Scientist: The target is a PRC-barrel domain-containing protein from Paracoccaceae: MTEDLIATTETVRASSVTGTDVFNLQGDKIGTVDDIVIDKKSGAARYAVMSFGGFFGIGETYHPLPWEKLSYDSRLAGFVVDLDKQKLEAAPRFERGNDPDWRDPRFAADLRMYYGIPPML

The starting nanobody is: QVQLVESGGGLVQPRGSLRLSCAASGFTFSDYYYSWYRQAPGKEREMVSTIFVSASNKNYSDSVKGRFTISRDNAKNTVYLHMNSLKPEDTAVYYCNANNDRDNPWGQGTQVTVSS

Predicted starting complex, target first:
Amino acid sequence: MTEDLIATTETVRASSVTGTDVFNLQGDKIGTVDDIVIDKKSGAARYAVMSFGGFFGIGETYHPLPWEKLSYDSRLAGFVVDLDKQKLEAAPRFERGNDPDWRDPRFAADLRMYYGIPPML
Amino acid sequence: QVQLVESGGGLVQPRGSLRLSCAASGFTFSDYYYSWYRQAPGKEREMVSTIFVSASNKNYSDSVKGRFTISRDNAKNTVYLHMNSLKPEDTAVYYCNANNDRDNPWGQGTQVTVSS
């Protein structure tokens, strides 16, 4: 498998996206993609779930990131987002076993407002 | 016009408590999430706590977790920060911030001073 399929193809397997590092604009690693939340009706990726901290799922905090805010950078071999430490601390987040209701429009609105995504539907 | 007015700051002894209030006007209060930020002299402004619209979701910085509590009262258009077990390092100007997908207004701040 080529090490940069995410940057070089229009489609990727979800297994190639999970485990990919996430960086801030300064190039510091801030987490790793743990999962992708997909809209059942359209098949679209809605969120990347980034993990931060912990050890093999123990003590980890999860941050849902709107898919459209992720930019892949082949030099870093990972996703880049505009999240400094204070933004990350304030962001919507959850602990293992306490997933948000991914279909709740209020949850989607909080993420849209937080990450600066224009209203869509 | 959108306005946020903080109040409740003051001088308090270590291990004391204060309640800050942030009164909002000129917009639909329930359409925003709210944060408290603070800035001490010579330091960067830092996030203290955030309260979201959905599910009463709340976040706290590590430096205040367990000591501060954020809440919102949609009927009174007010956000609160209950500060307990105050320490000298909590001394700062505290700012209220509202945010949504359209704008990001800030209050003018209220001074909190913790001294022995």
């Amino acid at each position: 498998m080529t090490e940069d399929l995410i940057a070089t193809t229009e489609t990727v397997r979800a297994s190639s996206v999970t485990g990919t590092d996430v960086f801030n604009l300064q190039g510091d690693k801030i987490g790793t993609v743990d999962d992708i939340v997909i809209d059942k009706k359209s098949g679209a990726a809605r969120y990347a779930v980034m993990s931060f901290g912990g050890f093999f799922g123990i003590g980890e905090t999860y941050h849902p990131l709107p898919w459209e805010k992720l930019s892949y950078d082949s030099r870093l071999a990972g996703f880049v987002v505009d999240l400094d430490k204070q933004k990350l601390e304030a962001a919507p987040r959850f602990e293992r076993g306490n997933d948000p209701d991914w279909r709740d429009p209020r949850f989607a609105a909080d993420l849209r407002m937080y990450y600066g995504i224009p209203p869509m539907l | 016009q959108v306005q946020l007015v903080e109040s409740g700051g003051g001088l308090v002894q270590p291990r004391g408590s204060l309640r800050l209030s942030c009164a909002a006007s000129g917009f639909t209060f329930s359409d925003y999430y709210y944060s408290w930020y603070r800035q001490a002299p010579g330091k960067e402004r830092e996030m203290v706590s955030t309260i979201f619209v959905s599910a009463s979701n709340k976040n706290y910085s590590d430096s205040v977790k367990g000591r501060f509590t954020i809440s919102r009262d949609n009927a009174k258009n007010t956000v609160y920060l209950h500060m307990n077990s105050l320490k000298p390092e909590d001394t700062a100007v505290y700012y209220c911030n509202a945010n949504n997908d359209r704008d990001n207004p800030w209050g003018q701040g209220t001074q909190v001073t913790v001294s022995s």

Colleague: Every structure and outcome here is a computational prediction, with no assay behind it.

Scientist: The first trial is F52Y/D101Y, numbering sequentially along each chain. What do the binder's Phe52 in CDR2 and Asp101 in CDR3 touch beforehand?

Colleague: That is unknown, because the starting design has no reliable placement on the target. The pair is disfavored by the calculation. The variant's placement is uncertain too, so contacts offer no explanation. The start remains the working design.

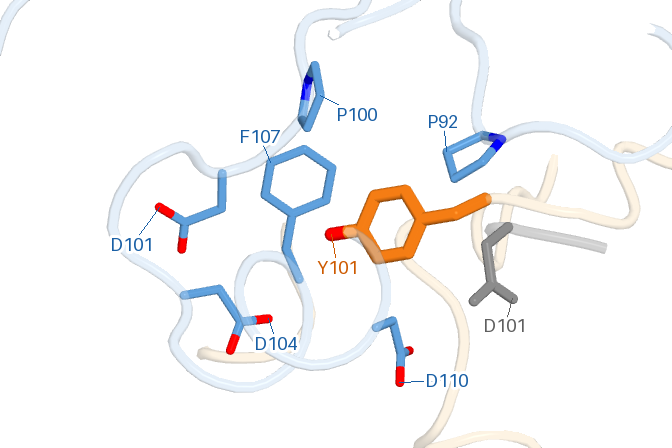
D101Y near target Pro92, Phe107 and Asp110, with the old binder laid onto the new pose; close-ups show old side chains gray, new ones orange and target residues blue. The close-ups each come from a single predicted structure, whose polar contacts are dashed; a bond that most other predictions lack is treated as absent in the text.

Scientist: What about T50I, replacing a CDR2 hydroxyl with an ethyl group?

Colleague: Thr50 has no established partners. The calculation is about indifferent to the substitution, and the binder's position stays unresolved. Thr50 is kept.

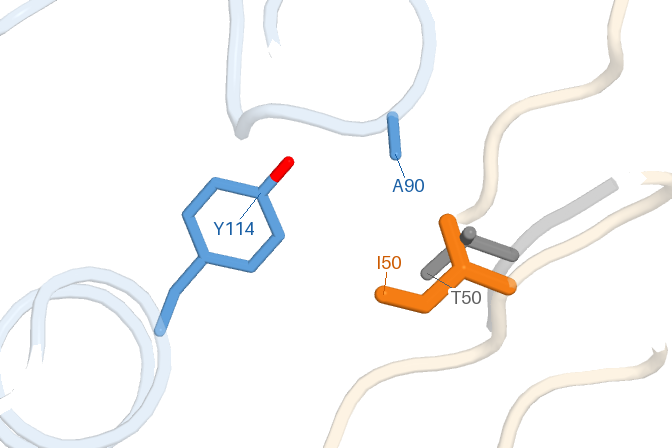
T50I with target Ala90 and Tyr114.

Scientist: And Y33R, putting a positive charge in CDR1?

Colleague: Tyr33's contacts are likewise unknown. Arginine is disfavored and dropped. It trades an aromatic ring for a flexible, charged chain, but without a dependable model I cannot say which difference matters.

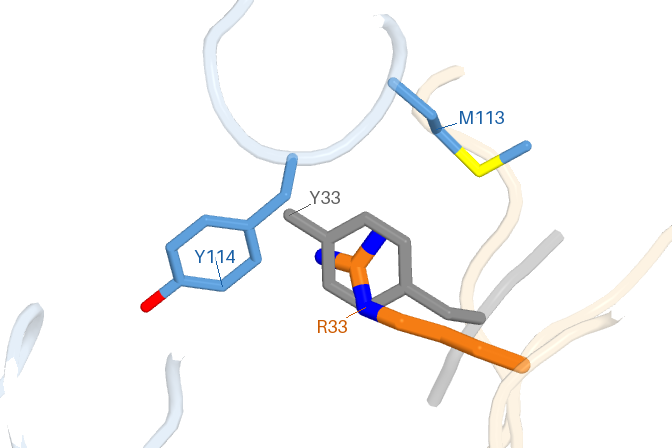
Y33R with target Met113 and Tyr114.

Scientist: How does S54P/N59A fare?

Colleague: Neither CDR2 residue can be assigned a partner. The calculation disfavors the pair, so both originals stay. Proline restricts the backbone and alanine removes an amide, but the docking remains uncertain and neither can be singled out.

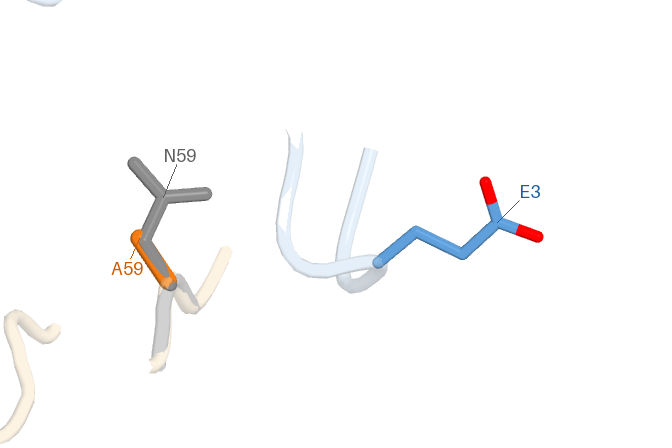
N59A with target Glu3, the old binder laid onto the new pose.

Scientist: Y33F/D101F puts phenylalanine in both CDR1 and CDR3. What happens?

Colleague: With the old contacts again unknown, this combination is disfavored and set aside. It removes a hydroxyl and a negative charge, and the greasier loops still yield no trustworthy complex.

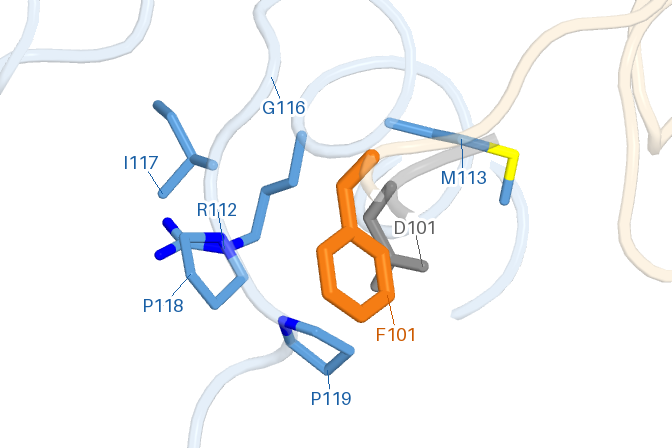
D101F with target Arg112, Met113 and Pro119.

Scientist: What does F52L do?

Colleague: Phe52 has no known partners to compare, and leucine is disfavored, so phenylalanine stays. The binding geometry is still unclear. Since both are hydrophobic, I would tentatively infer that ring shape or size matters here.

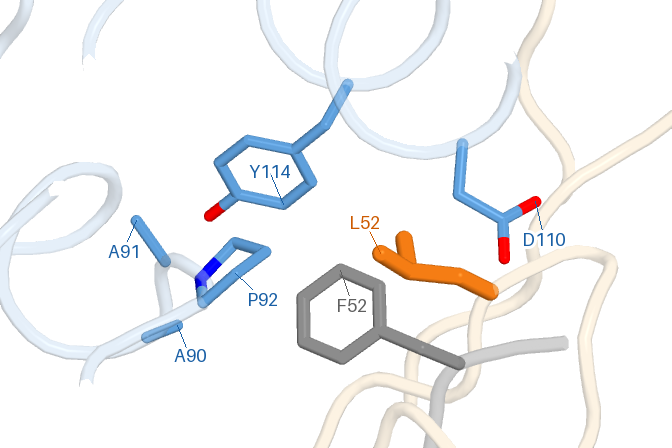
F52L with target Ala91, Pro92, Asp110 and Tyr114.

Scientist: Does Y33E, a negative charge in CDR1, help or hurt?

Colleague: Tyr33's surroundings remain undefined. The calculation disfavors glutamate, as it does arginine, and we keep tyrosine. The position may dislike charge of either sign, though no reliable structure supports that reading.

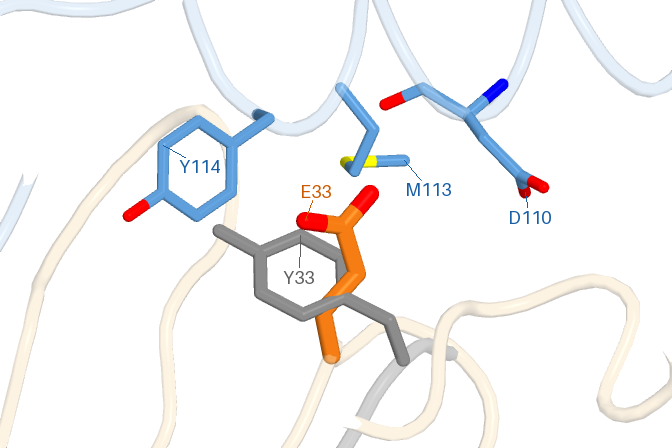
Y33E with target Asp110, Met113 and Tyr114.

Scientist: And the neutral amide, Y33N?

Colleague: From the same unplaced tyrosine, it comes out about level, and the working design is unchanged. No contacts can be assigned, but the tie suggests that losing the ring does not by itself explain the charged variants.

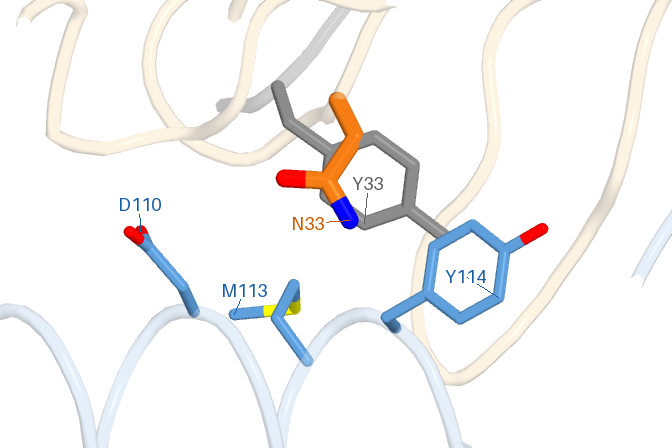
Y33N with target Asp110, Met113 and Tyr114.

Scientist: Next is N100G/D101K, in CDR3.

Colleague: What Asn100 and Asp101 touch is unresolved. Together the substitutions are disfavored and discarded. Glycine loosens the loop while lysine reverses a charge, and the uncertain model cannot separate those effects.

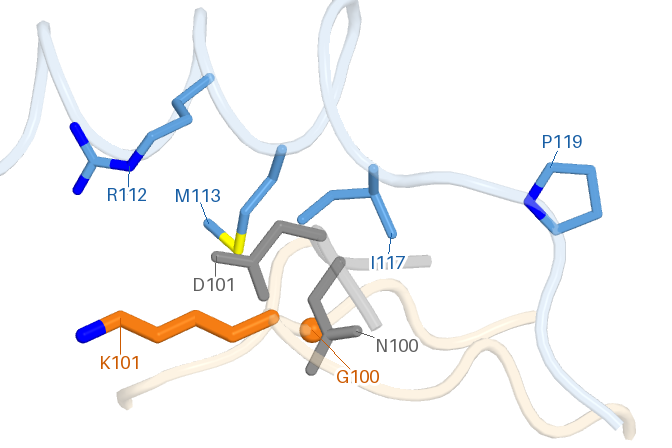
N100G/D101K with target Arg112, Met113, Ile117 and Pro119.

Scientist: How about T50V, exchanging the hydroxyl for a methyl?

Colleague: Thr50 has no identifiable contacts. Valine is favored by the calculation, and this variant becomes the working design. The binder now has a credible placement, with Val50 against target Ala90. A nonpolar side chain plausibly suits alanine's methyl group. Isoleucine brings no such gain, so compact size probably matters too.

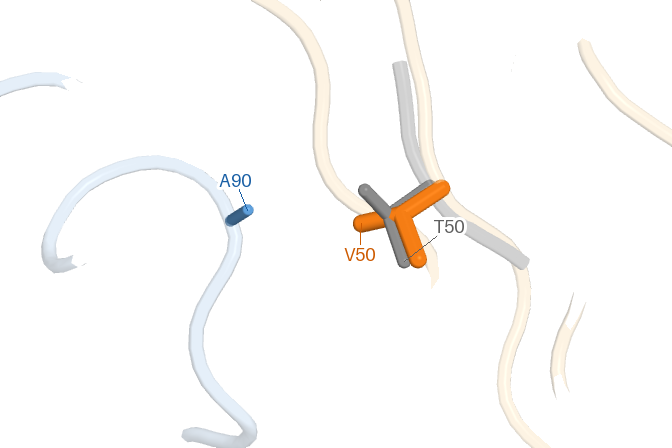
T50V with target Ala90.

Scientist: On that background, what about F52Y alone?

Colleague: The binder's Phe52 lies against target Ala91, Pro92, Asp110 and Tyr114. Tyrosine is disfavored, so Phe52 remains. The placement becomes unreliable again, perhaps because a hydroxyl at the ring's tip is hard to accommodate in this largely nonpolar patch.

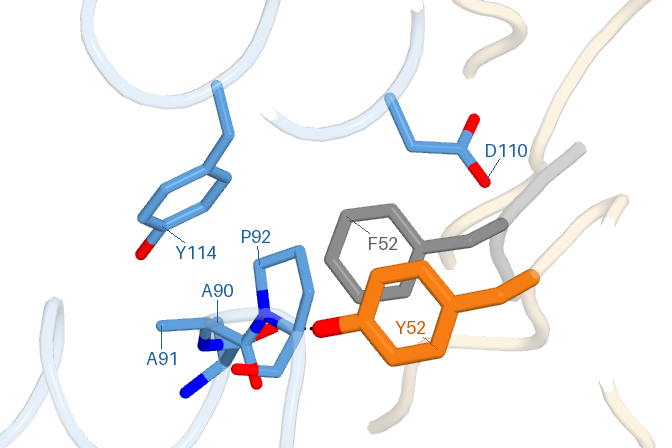
F52Y with target Ala91, Pro92, Asp110 and Tyr114.

Scientist: And a larger ring in CDR1, Y33W?

Colleague: The binder's Tyr33 rests on Met113 and Tyr114 in a target helix. The calculation disfavors tryptophan, and it is not kept. Its contacts cannot be trusted, but the bulkier indole may crowd that helix.

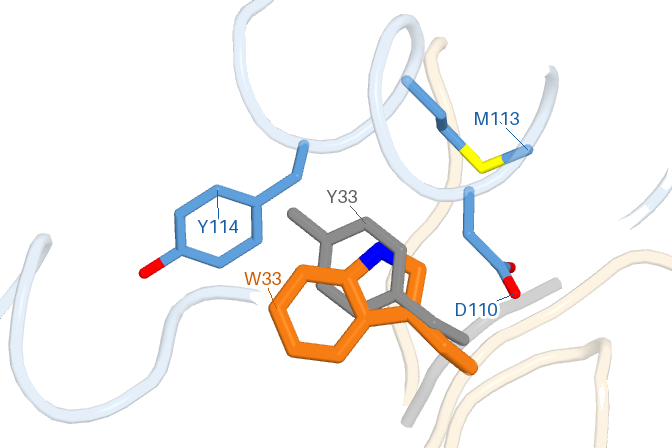
Y33W with target Asp110, Met113 and Tyr114.

Scientist: What happens with Y33R/F52I?

Colleague: Both old rings touch target Tyr114, with Tyr33 also reaching Met113, and Phe52 reaching Ala91, Pro92 and Asp110. The pair is strongly disfavored and dropped. No dependable complex remains. Removing both rings may strip a shared hydrophobic contact, though I cannot divide the loss between them.

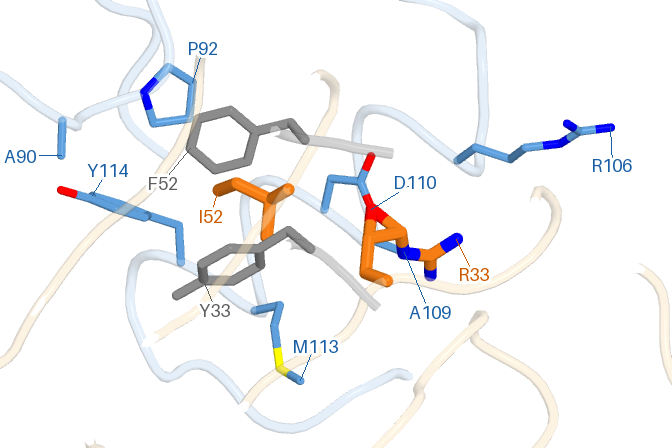
Y33R/F52I with target Pro92, Asp110, Met113 and Tyr114.

Scientist: Then V50Q/V53F, changing two CDR2 valines?

Colleague: Val50 touches target Ala90. Val53 sits against target Arg106 and Asp110, and has a backbone hydrogen bond to Asp110. The calculation disfavors the combination, so both valines stay. The docking turns uncertain. Glutamine could be too long and polar beside Ala90, or phenylalanine too bulky beside the helix.

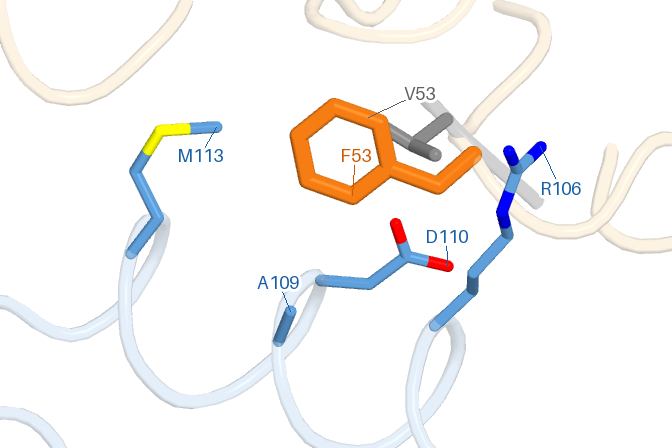
V53F with target Arg106, Ala109, Asp110 and Met113.

Scientist: What about N59R?

Colleague: The binder's Asn59 hydrogen-bonds to the backbone of target Ala90 and Ala91 and to Arg93, while nestling against Ala90 and Arg93. Arginine is heavily disfavored and left behind. The binder loses its defined position. A long cation probably cannot reproduce those short-range bonds, and it may also repel Arg93.

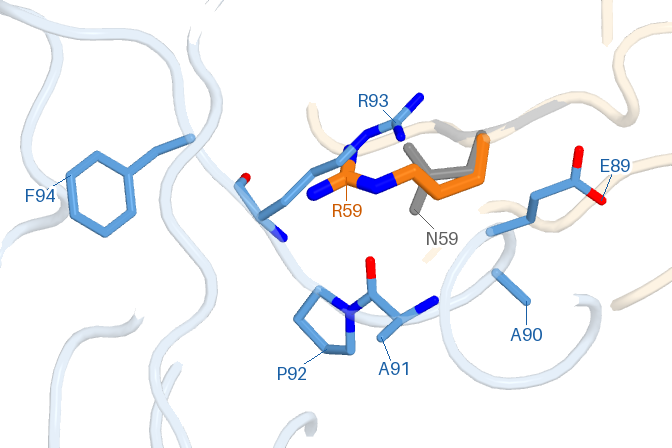
N59R with target Ala90, Ala91 and Arg93, the variant laid onto the earlier design's pose.

Scientist: And N59D/N100Y?

Colleague: Asn59 has the bonds just described, and the binder's Asn100 leans on target Met113. This pair is strongly disfavored too, leaving the working design as it is. The new contacts are unreliable. Aspartate keeps asparagine's size but cannot donate side-chain hydrogen bonds to backbone carbonyls, which could explain the loss. Tyr100 may equally contribute.

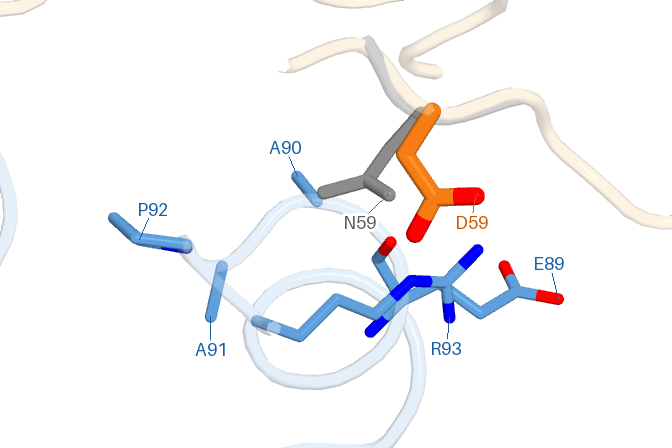
N59D with target Glu89, Ala90, Ala91 and Arg93, the variant laid onto the earlier design's pose.

Scientist: How does F52W/V53L fare, enlarging two CDR2 neighbors?

Colleague: Beforehand, Phe52 meets target Ala91, Pro92, Asp110 and Tyr114, while Val53 meets Arg106 and Asp110. The calculation strongly favors the pair, which enters the working design. Trp52 keeps the same partners. Leu53 retains the backbone bond and contact with Asp110, but touches Met113 instead of Arg106. The binder's Ser54 now lies against target Arg106 and Phe107 and hydrogen-bonds to Asp110.

Scientist: Is anything given up, and which substitution is responsible?

Colleague: Val50 no longer touches Ala90, and Asn59 loses its bond to Arg93. The binder's Lys65 also stops sitting close to target Arg93, which may relieve repulsion. I infer that the broader ring and longer aliphatic chain seat CDR2 more snugly along the helix, but neither is tested alone, so neither gets the credit.

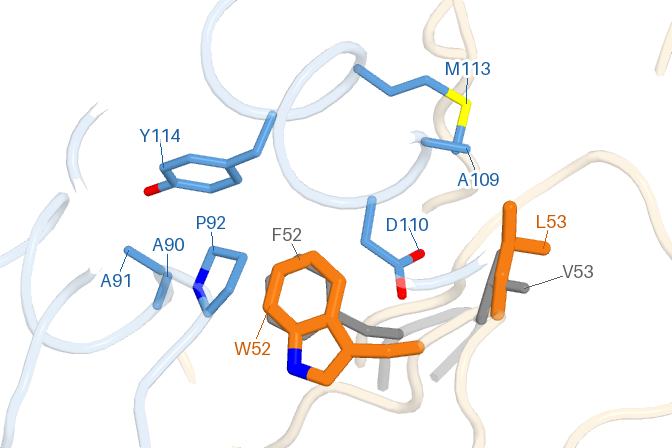
F52W/V53L with target Ala91, Pro92, Asp110, Met113 and Tyr114.

Scientist: What about N99K, in CDR3?

Colleague: The binder's Asn99 only grazes target Met113. Lysine is favored by the calculation and is carried forward. Lys99 hydrogen-bonds to the backbone of Met113. Its extra length probably lets the amine reach a carbonyl near the helix's end, where positive charge tends to be welcome.

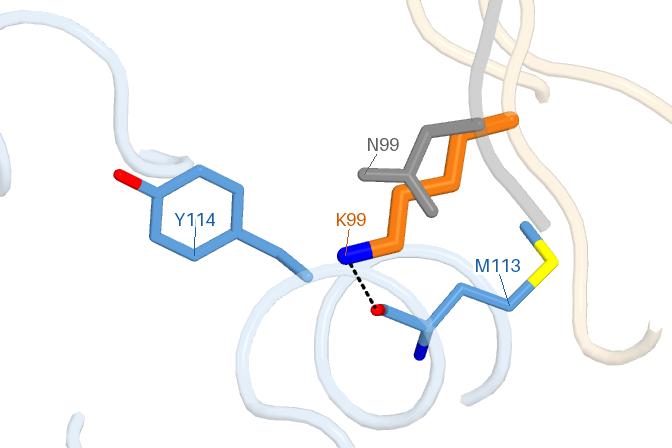
N99K with target Met113 and Tyr114.

Scientist: Which design comes out best overall?

Colleague: The one carrying T50V/F52W/V53L/N99K: QVQLVESGGGLVQPRGSLRLSCAASGFTFSDYYYSWYRQAPGKEREMVSVIWLSASNKNYSDSVKGRFTISRDNAKNTVYLHMNSLKPEDTAVYYCNAKNDRDNPWGQGTQVTVSS

The calculation favors it over the start by a wide margin, although its predicted interface is only moderately certain.

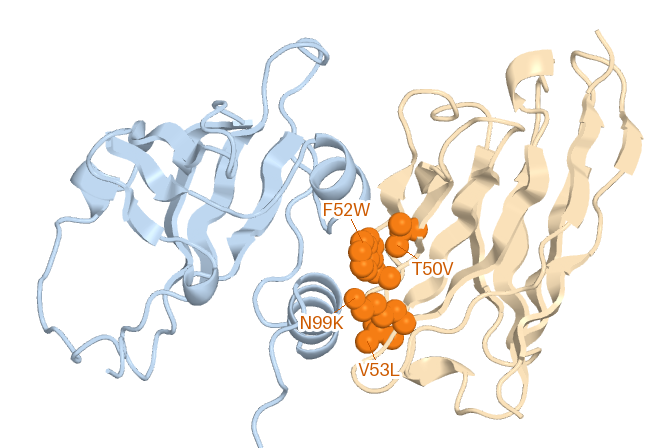
The whole final complex, with the target pale blue, the binder pale orange and side chains that differ from the start as orange spheres.

Scientist: So what does this target want from a binder?

Colleague: The predictions favor nonpolar cover for the surface formed by target Ala91, Pro92, Met113 and Tyr114. The binder supplies a broad ring at Trp52, an aliphatic neighbor at Leu53, and Tyr33 against Met113 and Tyr114. Compact valine is preferred at binder position 50, although its direct contact does not persist.

Around that core, the predictions favor well-placed polar groups. The binder's Leu53 backbone and small Ser54 bond to target Asp110. Asn59's neutral amide bonds to the target backbone from Glu89 to Ala91, and the long Lys99 reaches the backbone of Met113. The binder's Asp101 forms a salt bridge with target Arg112 and touches Met113 and Pro119. Every variant replacing it is disfavored, though each also carries another substitution.

The framework takes part as well. Its Met47 rests on target Glu89 and Ala90, while Tyr60 and Asp62 make backbone hydrogen bonds to Arg93 and Glu89, respectively. Asp62's negative charge close to Glu89 is a possible liability that no trial tests.

Scientist: And what should a designer avoid?

Colleague: In the binder, the predictions weigh against charge or tryptophan at position 33, tyrosine or leucine at 52, and arginine at 59. Aspartate at 59 and glutamine at 50 are suspect, but appear only in pairs. The evidence on charge at 33 and leucine at 52 comes from designs with uncertain placement, so the firmer preference is for nonpolar side chains sized to the Pro92 and Tyr114 patch, flanked by hydrogen bonds to Asp110 and the target's exposed backbone.